A binder for this site on a bacterial DUF3037 domain-containing protein has to solve a mixed chemical problem. A helix and the adjoining loop expose nonpolar side chains, a strand offers backbone hydrogen bonds, and both positive and negative charges lie close by. The binder here is a nanobody, and each chain is numbered sequentially, without an antibody numbering scheme. All complexes are computer models, so every outcome is a prediction and none is a measurement.

Target sequence: MTYDYAVIRLVPRVDRGEFINVGVILSSSATGFLKTKIHVNEARVLAFDPKADLESMRATLNAIPLICEGGNLAGDLGKLPLRERFHWLTAPRSSSVQTSPVHSGRCRDLQLALDDVFAKMVL

Starting nanobody: EVQLVESGGGLVQPGGSLRLSCTTSTSISRAVAVGWYRQAPGKQRELVASITSAGRKNYADSMKGRFTISRDNARNTVFLEMNNLTTEDTAVYYCNAKGLSNSGELGAYWGQGTQVTVSS

Predicted starting complex, target first:
Amino acid sequence: MTYDYAVIRLVPRVDRGEFINVGVILSSSATGFLKTKIHVNEARVLAFDPKADLESMRATLNAIPLICEGGNLAGDLGKLPLRERFHWLTAPRSSSVQTSPVHSGRCRDLQLALDDVFAKMVL
Amino acid sequence: EVQLVESGGGLVQPGGSLRLSCTTSTSISRAVAVGWYRQAPGKQRELVASITSAGRKNYADSMKGRFTISRDNARNTVFLEMNNLTTEDTAVYYCNAKGLSNSGELGAYWGQGTQVTVSS
């Protein structure tokens, strides 16, 4: 199975472009798979930027799993087809929550691929 | 483990009002979403209303204007105020919380439900 993924980044100073990896979004439109894993080490974020607004960042991050799941909980975005939801989630942005470029891979088990990328890139 | 306890259900006459409460064991400010679903006899469970950690409220179209969701973060409680009730609102109402697990995945947790009956 072919999949695409992006790494979720917190960017405390957008103008400086420095970031901390906090999650992964992984998609396979052929199988209807769109899932995310997110882990934020708050102490690391505050060490990086003592003025970071963790509540605002967490609120923004919390929208990602809802958009991945789809349906009414993500508002109008949650009603889009899976491919459009993934493209929206991974679109370039000038905000404190961004993603890496999209990368592609192949696997036999999409959940294991997600778990593996998450462990390598975030943990 | 997330625990959810619903209360406030009961018997009410058409045109009446009820306020449902859902108390969660986890901080609702850190939950991804908390909401209310209902299931009438012989029907599928359907979303009634939800509120996200950012405060965005979402209502099923048929409930707009009659139902209001709100939250009290200090008490880990989410409320559903239901007005102008009709017999078609008779159902078991379930609280649902969505949150990121220790593994980083989105999980969903359900309460046991509270019965709302609208009849004369």

At the start, the nanobody's CDR1 and CDR2 rest against the target helix around Asn62 and Leu66. CDR3 reaches from the target's Glu69, which forms a salt bridge with binder Lys98, to the strand at Ile38. Each variant is built on and compared with the working design, the best one so far.

## Variant 1: V32I

Binder Val32, in CDR1, lies against the target's Asn62 and Leu66. Isoleucine here is predicted to be helpful, and this becomes the working design. Ile32 keeps those neighbors and also reaches Pro65, so its extra carbon probably covers more nonpolar surface. Elsewhere, binder Arg56 meets target Gly75, while binder Ser53 loses its hydrogen bond to Asn62.

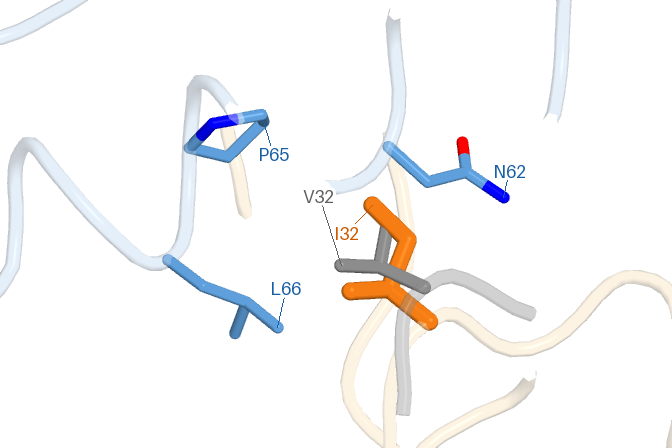
V32I is shown beside target Asn62, Pro65 and Leu66, with the old side chain in gray, the new one in orange and target residues in blue. Only one of the repeated predictions is pictured each time, with dashes for its possible hydrogen bonds; the discussion ignores those that don't recur across predictions.

## Variant 2: T52I+R56K

In CDR2, Thr52 touches the target's Leu66 and Leu73, while Arg56 lies along Leu73 and Gly75 and hydrogen-bonds to the Leu73 backbone. The modelled interaction gets much weaker, and the nanobody has no dependable placement. Lysine keeps the charge but may not reproduce arginine's hydrogen bonding, though either substitution could be responsible.

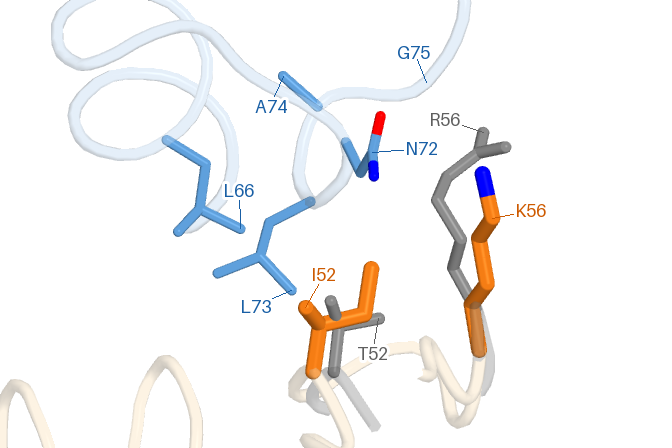
T52I+R56K is shown with target Leu66 and the loop from Asn72 to Gly75.

## Variant 3: R56L+L100G

Binder Arg56 holds the target loop at Leu73 and Gly75, and Leu100 in CDR3 leans on target Ile38. The pair is predicted to be very harmful, leaving the binding mode uncertain. Leucine has no side-chain hydrogen-bond donor and glycine has no side chain, so two separate footholds may go at once.

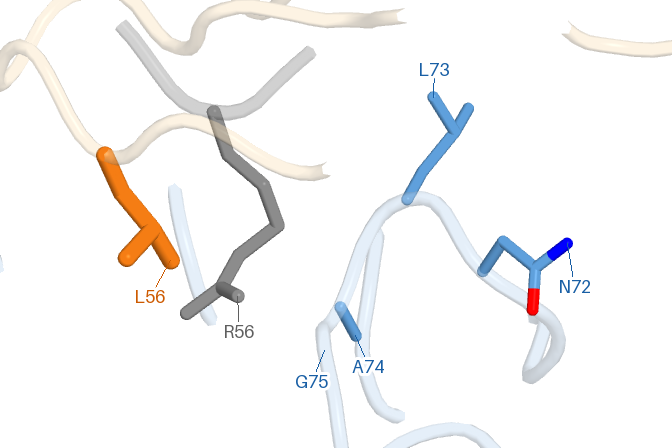
R56L is shown next to target Asn72, Leu73, Ala74 and Gly75.

## Variant 4: R56N+E105Q

This variant pairs a change at the loop-binding Arg56 with one at CDR3 Glu105, which touches target Lys37 and hydrogen-bonds to Gln111, close to the like-charged Asp115. The predicted effect is strongly deleterious. The nanobody shifts, neither new residue keeps a consistent contact, and binder Asn58 leaves target Asn72. Any relief of repulsion from Asp115 seems to be outweighed by the lost interactions.

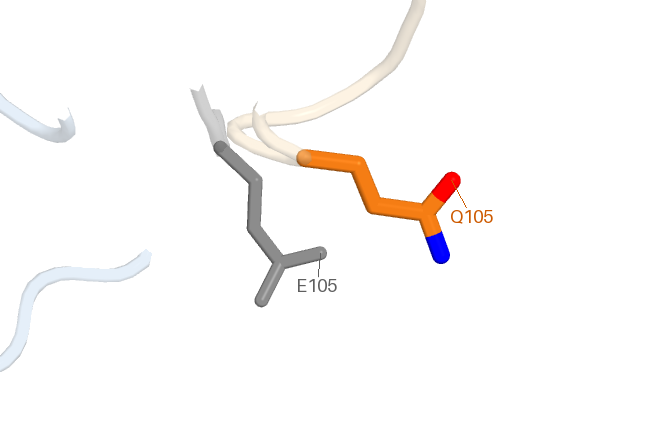
E105Q is shown with the old binder laid onto the new pose, where no target residue is near enough to draw.

## Variant 5: T52V+G104R

Binder Thr52 sits by the target's Leu66 and Leu73, and Gly104 in CDR3 makes a backbone-to-backbone hydrogen bond with Ile38. Predicted binding falls sharply, with no credible arrangement of the complex. Valine removes only a hydroxyl's polarity, whereas arginine brings bulk and positive charge near target Lys37. That makes G104R a plausible cause, but it is not isolated.

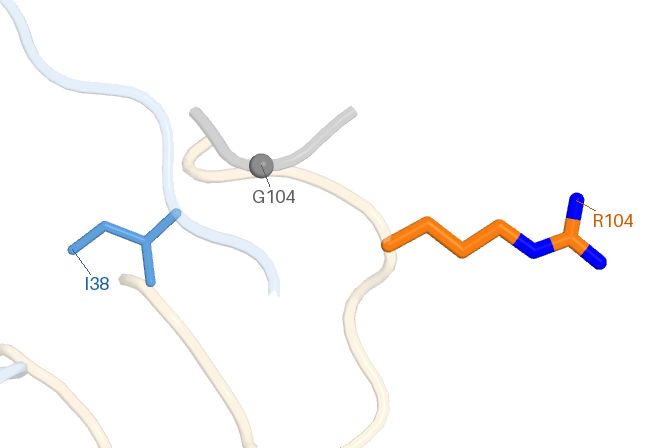
G104R is laid onto the earlier design's pose beside target Ile38.

## Variant 6: S103K+G104F

CDR3 Ser103 only grazes the target's Lys37 and Phe118, next to the Gly104 backbone bond with Ile38. Replacing both is predicted to be highly deleterious, and the model cannot settle on a pose. Two large side chains may disturb the loop's shape, and the new lysine could be repelled by Lys37.

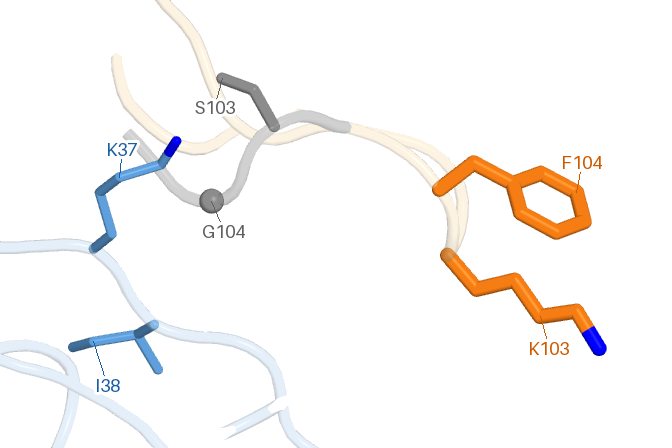
S103K+G104F is overlaid on the earlier pose with target Lys37 and Ile38.

## Variant 7: I32K+N58L

Binder Ile32 covers the target's Asn62, Pro65 and Leu66, while Asn58 in CDR2 touches and hydrogen-bonds to Asn72. The modelled interaction becomes far weaker and its geometry unreliable. Both changes look mismatched: one puts a charge on a largely nonpolar patch, and the other removes a polar partner.

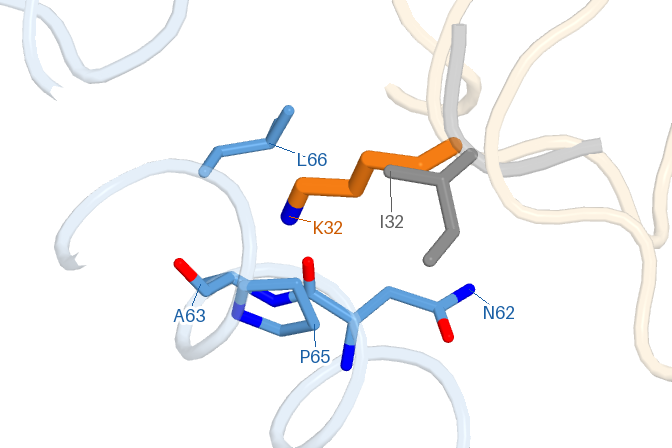
I32K is placed on the earlier pose near target Asn62, Ala63, Pro65 and Leu66.

## Variant 8: S53M

Ser53 in CDR2 makes only glancing contact with target Asn62. Methionine is predicted to be very harmful in this working design, and no convincing complex forms. So slight an original contact does not explain the loss, although the longer side chain may not fit with CDR2 seated as it is.

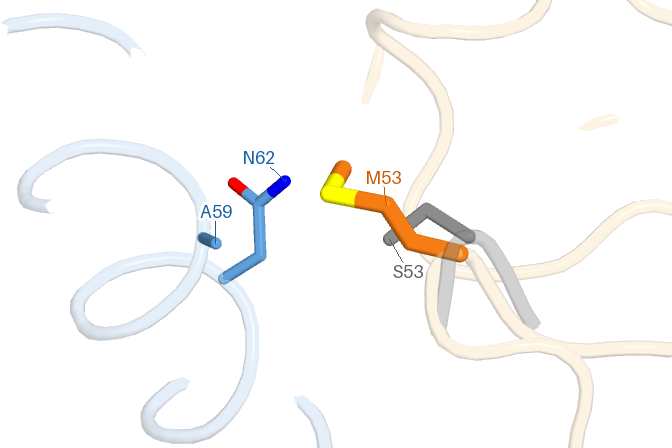
S53M is superimposed on the earlier pose by target Ala59 and Asn62.

## Variant 9: T52D

Binder Thr52 faces the target's Leu66 and Leu73. Aspartate makes the modelled interaction much weaker, with the nanobody's position left unresolved. The likely cost is that of pulling a carboxylate out of water and setting it against leucines, which cannot compensate its charge.

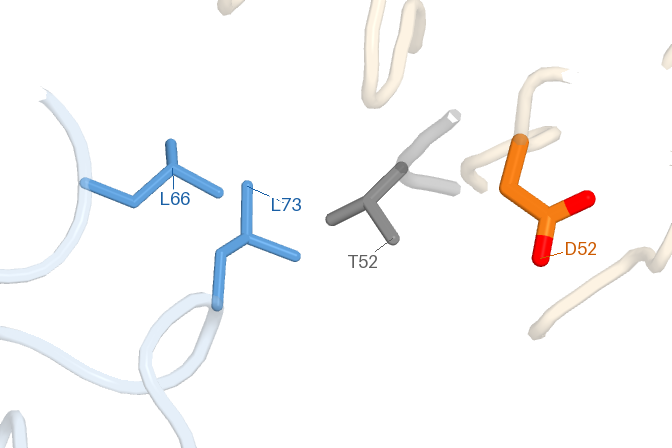
T52D is shown with target Leu66 and Leu73.

## Variant 10: S50P+G104N

Ser50 in CDR2 brushes target Leu73, and binder Gly104 pairs with the Ile38 backbone. Together the substitutions are predicted to be severely deleterious, and no trustworthy pose emerges. Proline may distort the nanobody's own strand, while asparagine adds a side chain where CDR3 runs close to the target.

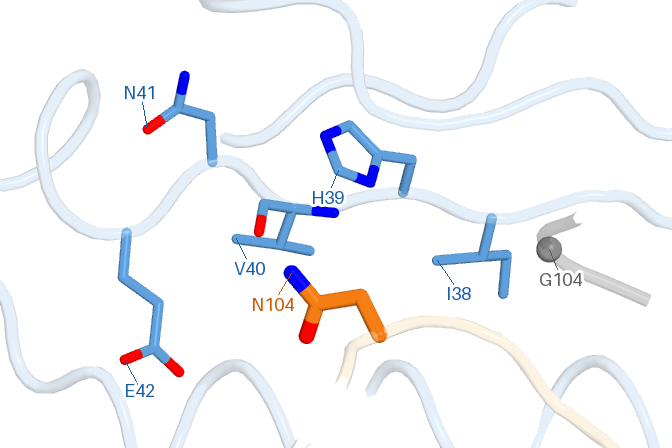
G104N is laid onto the earlier pose alongside the target stretch from Ile38 to Glu42.

## Variant 11: G104L

Here the only change is at binder Gly104, the backbone partner of target Ile38. Leucine is predicted to do great harm, and the docking becomes uncertain. This isolates position 104 as sensitive, perhaps because glycine's small size and conformational freedom let CDR3 meet the strand with little strain.

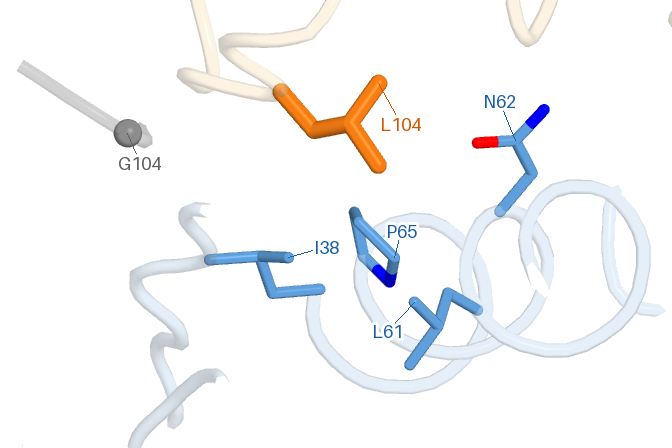
G104L is overlaid on the earlier pose among target Ile38, Leu61, Asn62 and Pro65.

## Variant 12: I32A+G99A

Binder Ile32 contacts the target's Asn62, Pro65 and Leu66, whereas Gly99 in CDR3 has no lasting contact. The combination is predicted to be beneficial and becomes the working design. Ala32 gives up Pro65 but keeps the other neighbors, and Ala99 stays off the target. Binder Arg30 now rests against target Arg58, and binder Ala33 against Leu73.

A smaller residue at 32 may let CDR1 settle differently, or Ala99 may stiffen CDR3. Since isoleucine was also an improvement on valine, size alone does not account for the results at 32.

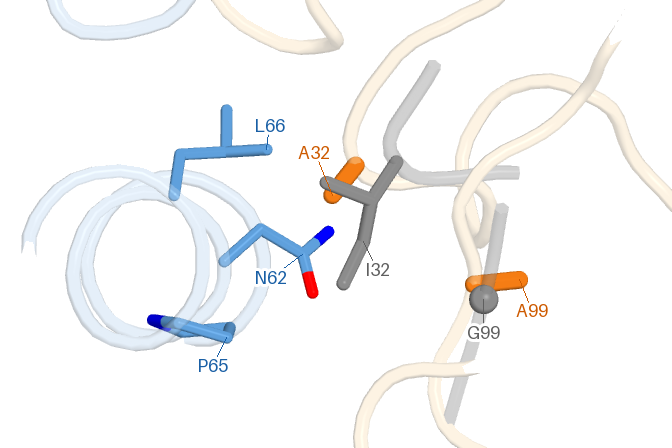
I32A+G99A is shown with target Asn62, Pro65 and Leu66.

## Variant 13: T52R+L100Y

Binder Thr52 now only skims the target's Leu66 and Leu73, and Leu100 rests on Ile38. The modelled interaction gets substantially weaker. Even so, Arg52 lies against Leu66, and Tyr100 touches Ile38 and Pro65 and hydrogen-bonds to the Leu61 backbone. Binder Arg30, Asn58 and Ser103 also gain hydrogen bonds, while Ala33 loses Leu73. These contacts do not explain the drop, though placing a charge beside Leu66 may contribute.

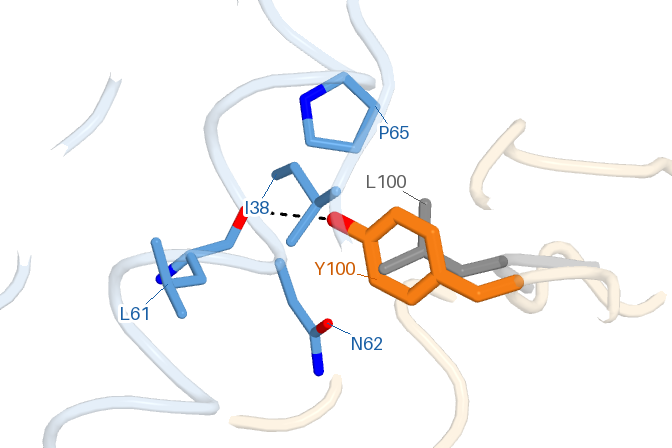
L100Y is shown with target Ile38, Leu61, Asn62 and Pro65.

## Variant 14: T52W+S53M

Both CDR2 residues make only light contact, Thr52 with the target's Leu66 and Leu73, and Ser53 with Ala59 and Asn62. The modelled interaction gets stronger, and the pair is carried into the working design. Trp52 spreads over Ala63, Leu66 and Ala74 and hydrogen-bonds to the Leu73 backbone, while Met53 lies along the target's Arg58, Ala59 and Asn62. Binder Ala33 trades Leu73 for Leu66, and framework Leu47 meets Asn72 and Leu73.

An indole seems well suited to bridging helix and loop, since it offers both a broad nonpolar face and a hydrogen-bond donor. S53M alone was predicted to be very harmful earlier, so its effect apparently depends on Trp52, on the intervening alanines, or on both.

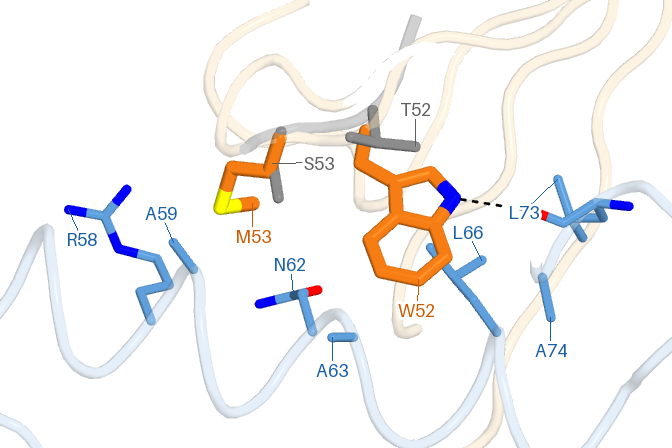
T52W+S53M is shown against target Arg58, Ala59, Asn62, Ala63, Leu66, Leu73 and Ala74.

## Variant 15: A33F+L106P

Ala33 in CDR1 touches target Leu66, and Leu106 in CDR3 lies against Pro65 and Glu69. This pair is predicted to be strongly harmful, with no well-defined complex. Phenylalanine may crowd the area around Leu66, while proline shortens the side chain at 106 and constrains the loop.

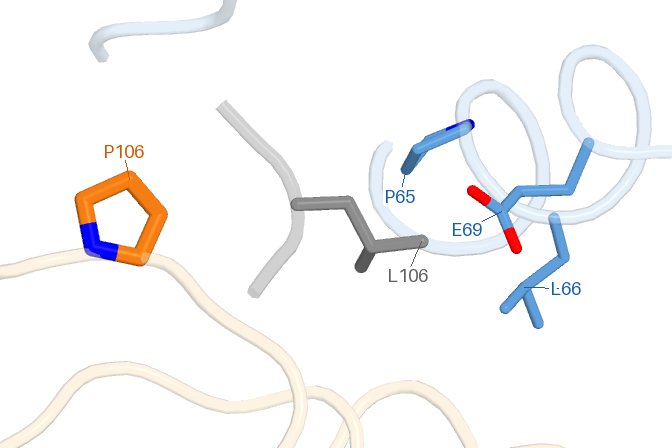
L106P is laid onto the earlier pose near target Pro65, Leu66 and Glu69.

## Variant 16: L100N+G104F

Binder Leu100 and Gly104 both engage target Ile38, through side chain and backbone respectively. Changing them is predicted to be markedly deleterious. Asn100 leaves Ile38 and merely grazes Asn62. Phe104 keeps the backbone bond and touches Lys37, His39, Phe118 and Leu123, so a large residue can make that bond. However, binder Arg30 parts from target Arg58, Leu47 parts from Leu73, and Glu105 loses a salt bridge to Lys35. Accommodating the ring may cost contacts elsewhere, but the loss of Leu100 could matter as much.

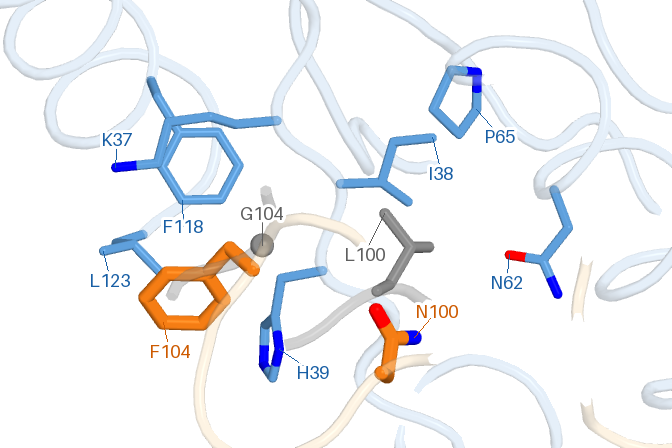
L100N+G104F is shown with target Lys37, Ile38, His39, Asn62, Pro65, Phe118 and Leu123.

## The resulting design

Variant 14 is the best overall, differing from the start by V32A+T52W+S53M+G99A. Its predicted binding is far better than the starting nanobody's, and its interface is modelled with confidence.

Final nanobody: EVQLVESGGGLVQPGGSLRLSCTTSTSISRAAAVGWYRQAPGKQRELVASIWMAGRKNYADSMKGRFTISRDNARNTVFLEMNNLTTEDTAVYYCNAKALSNSGELGAYWGQGTQVTVSS

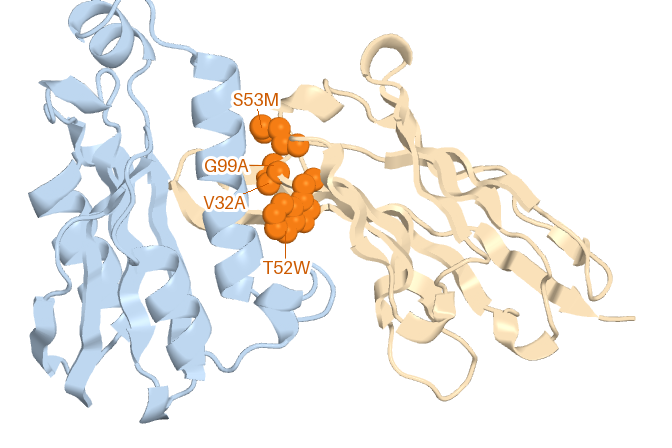
The whole final complex has the target in pale blue and the binder in pale orange, with side chains that differ from the start as orange spheres.

## What the predictions favor

The predictions favor nonpolar coverage of the target helix and loop around Leu66 and Leu73. Trp52 supplies this along with a backbone hydrogen bond, accompanied by Met53 on the helix and Leu47 on the loop. Uncharged aliphatic residues suit position 32, with alanine beside it at 33. Binder Asn58 adds a hydrogen bond to the Leu73 backbone, and framework Asp61 forms a salt bridge with target Lys79.

In CDR3, the favored design keeps Leu100 on Ile38, Gly104 paired with that residue's backbone, and Leu106 on Pro65. Its charges meet opposite ones, binder Lys98 with Glu69 and binder Glu105 with Lys35, although Glu105 also stays near Asp115 and Arg30 near target Arg58.

The clearest things to avoid are aspartate at 52 and leucine at 104. Every variant that puts a charge at 32 or 52, or replaces Gly104, Leu100 or Arg56, is predicted to bind much worse. Most of that evidence comes from paired substitutions, and Arg56 is not among the final design's contacts, so blame on individual residues remains tentative.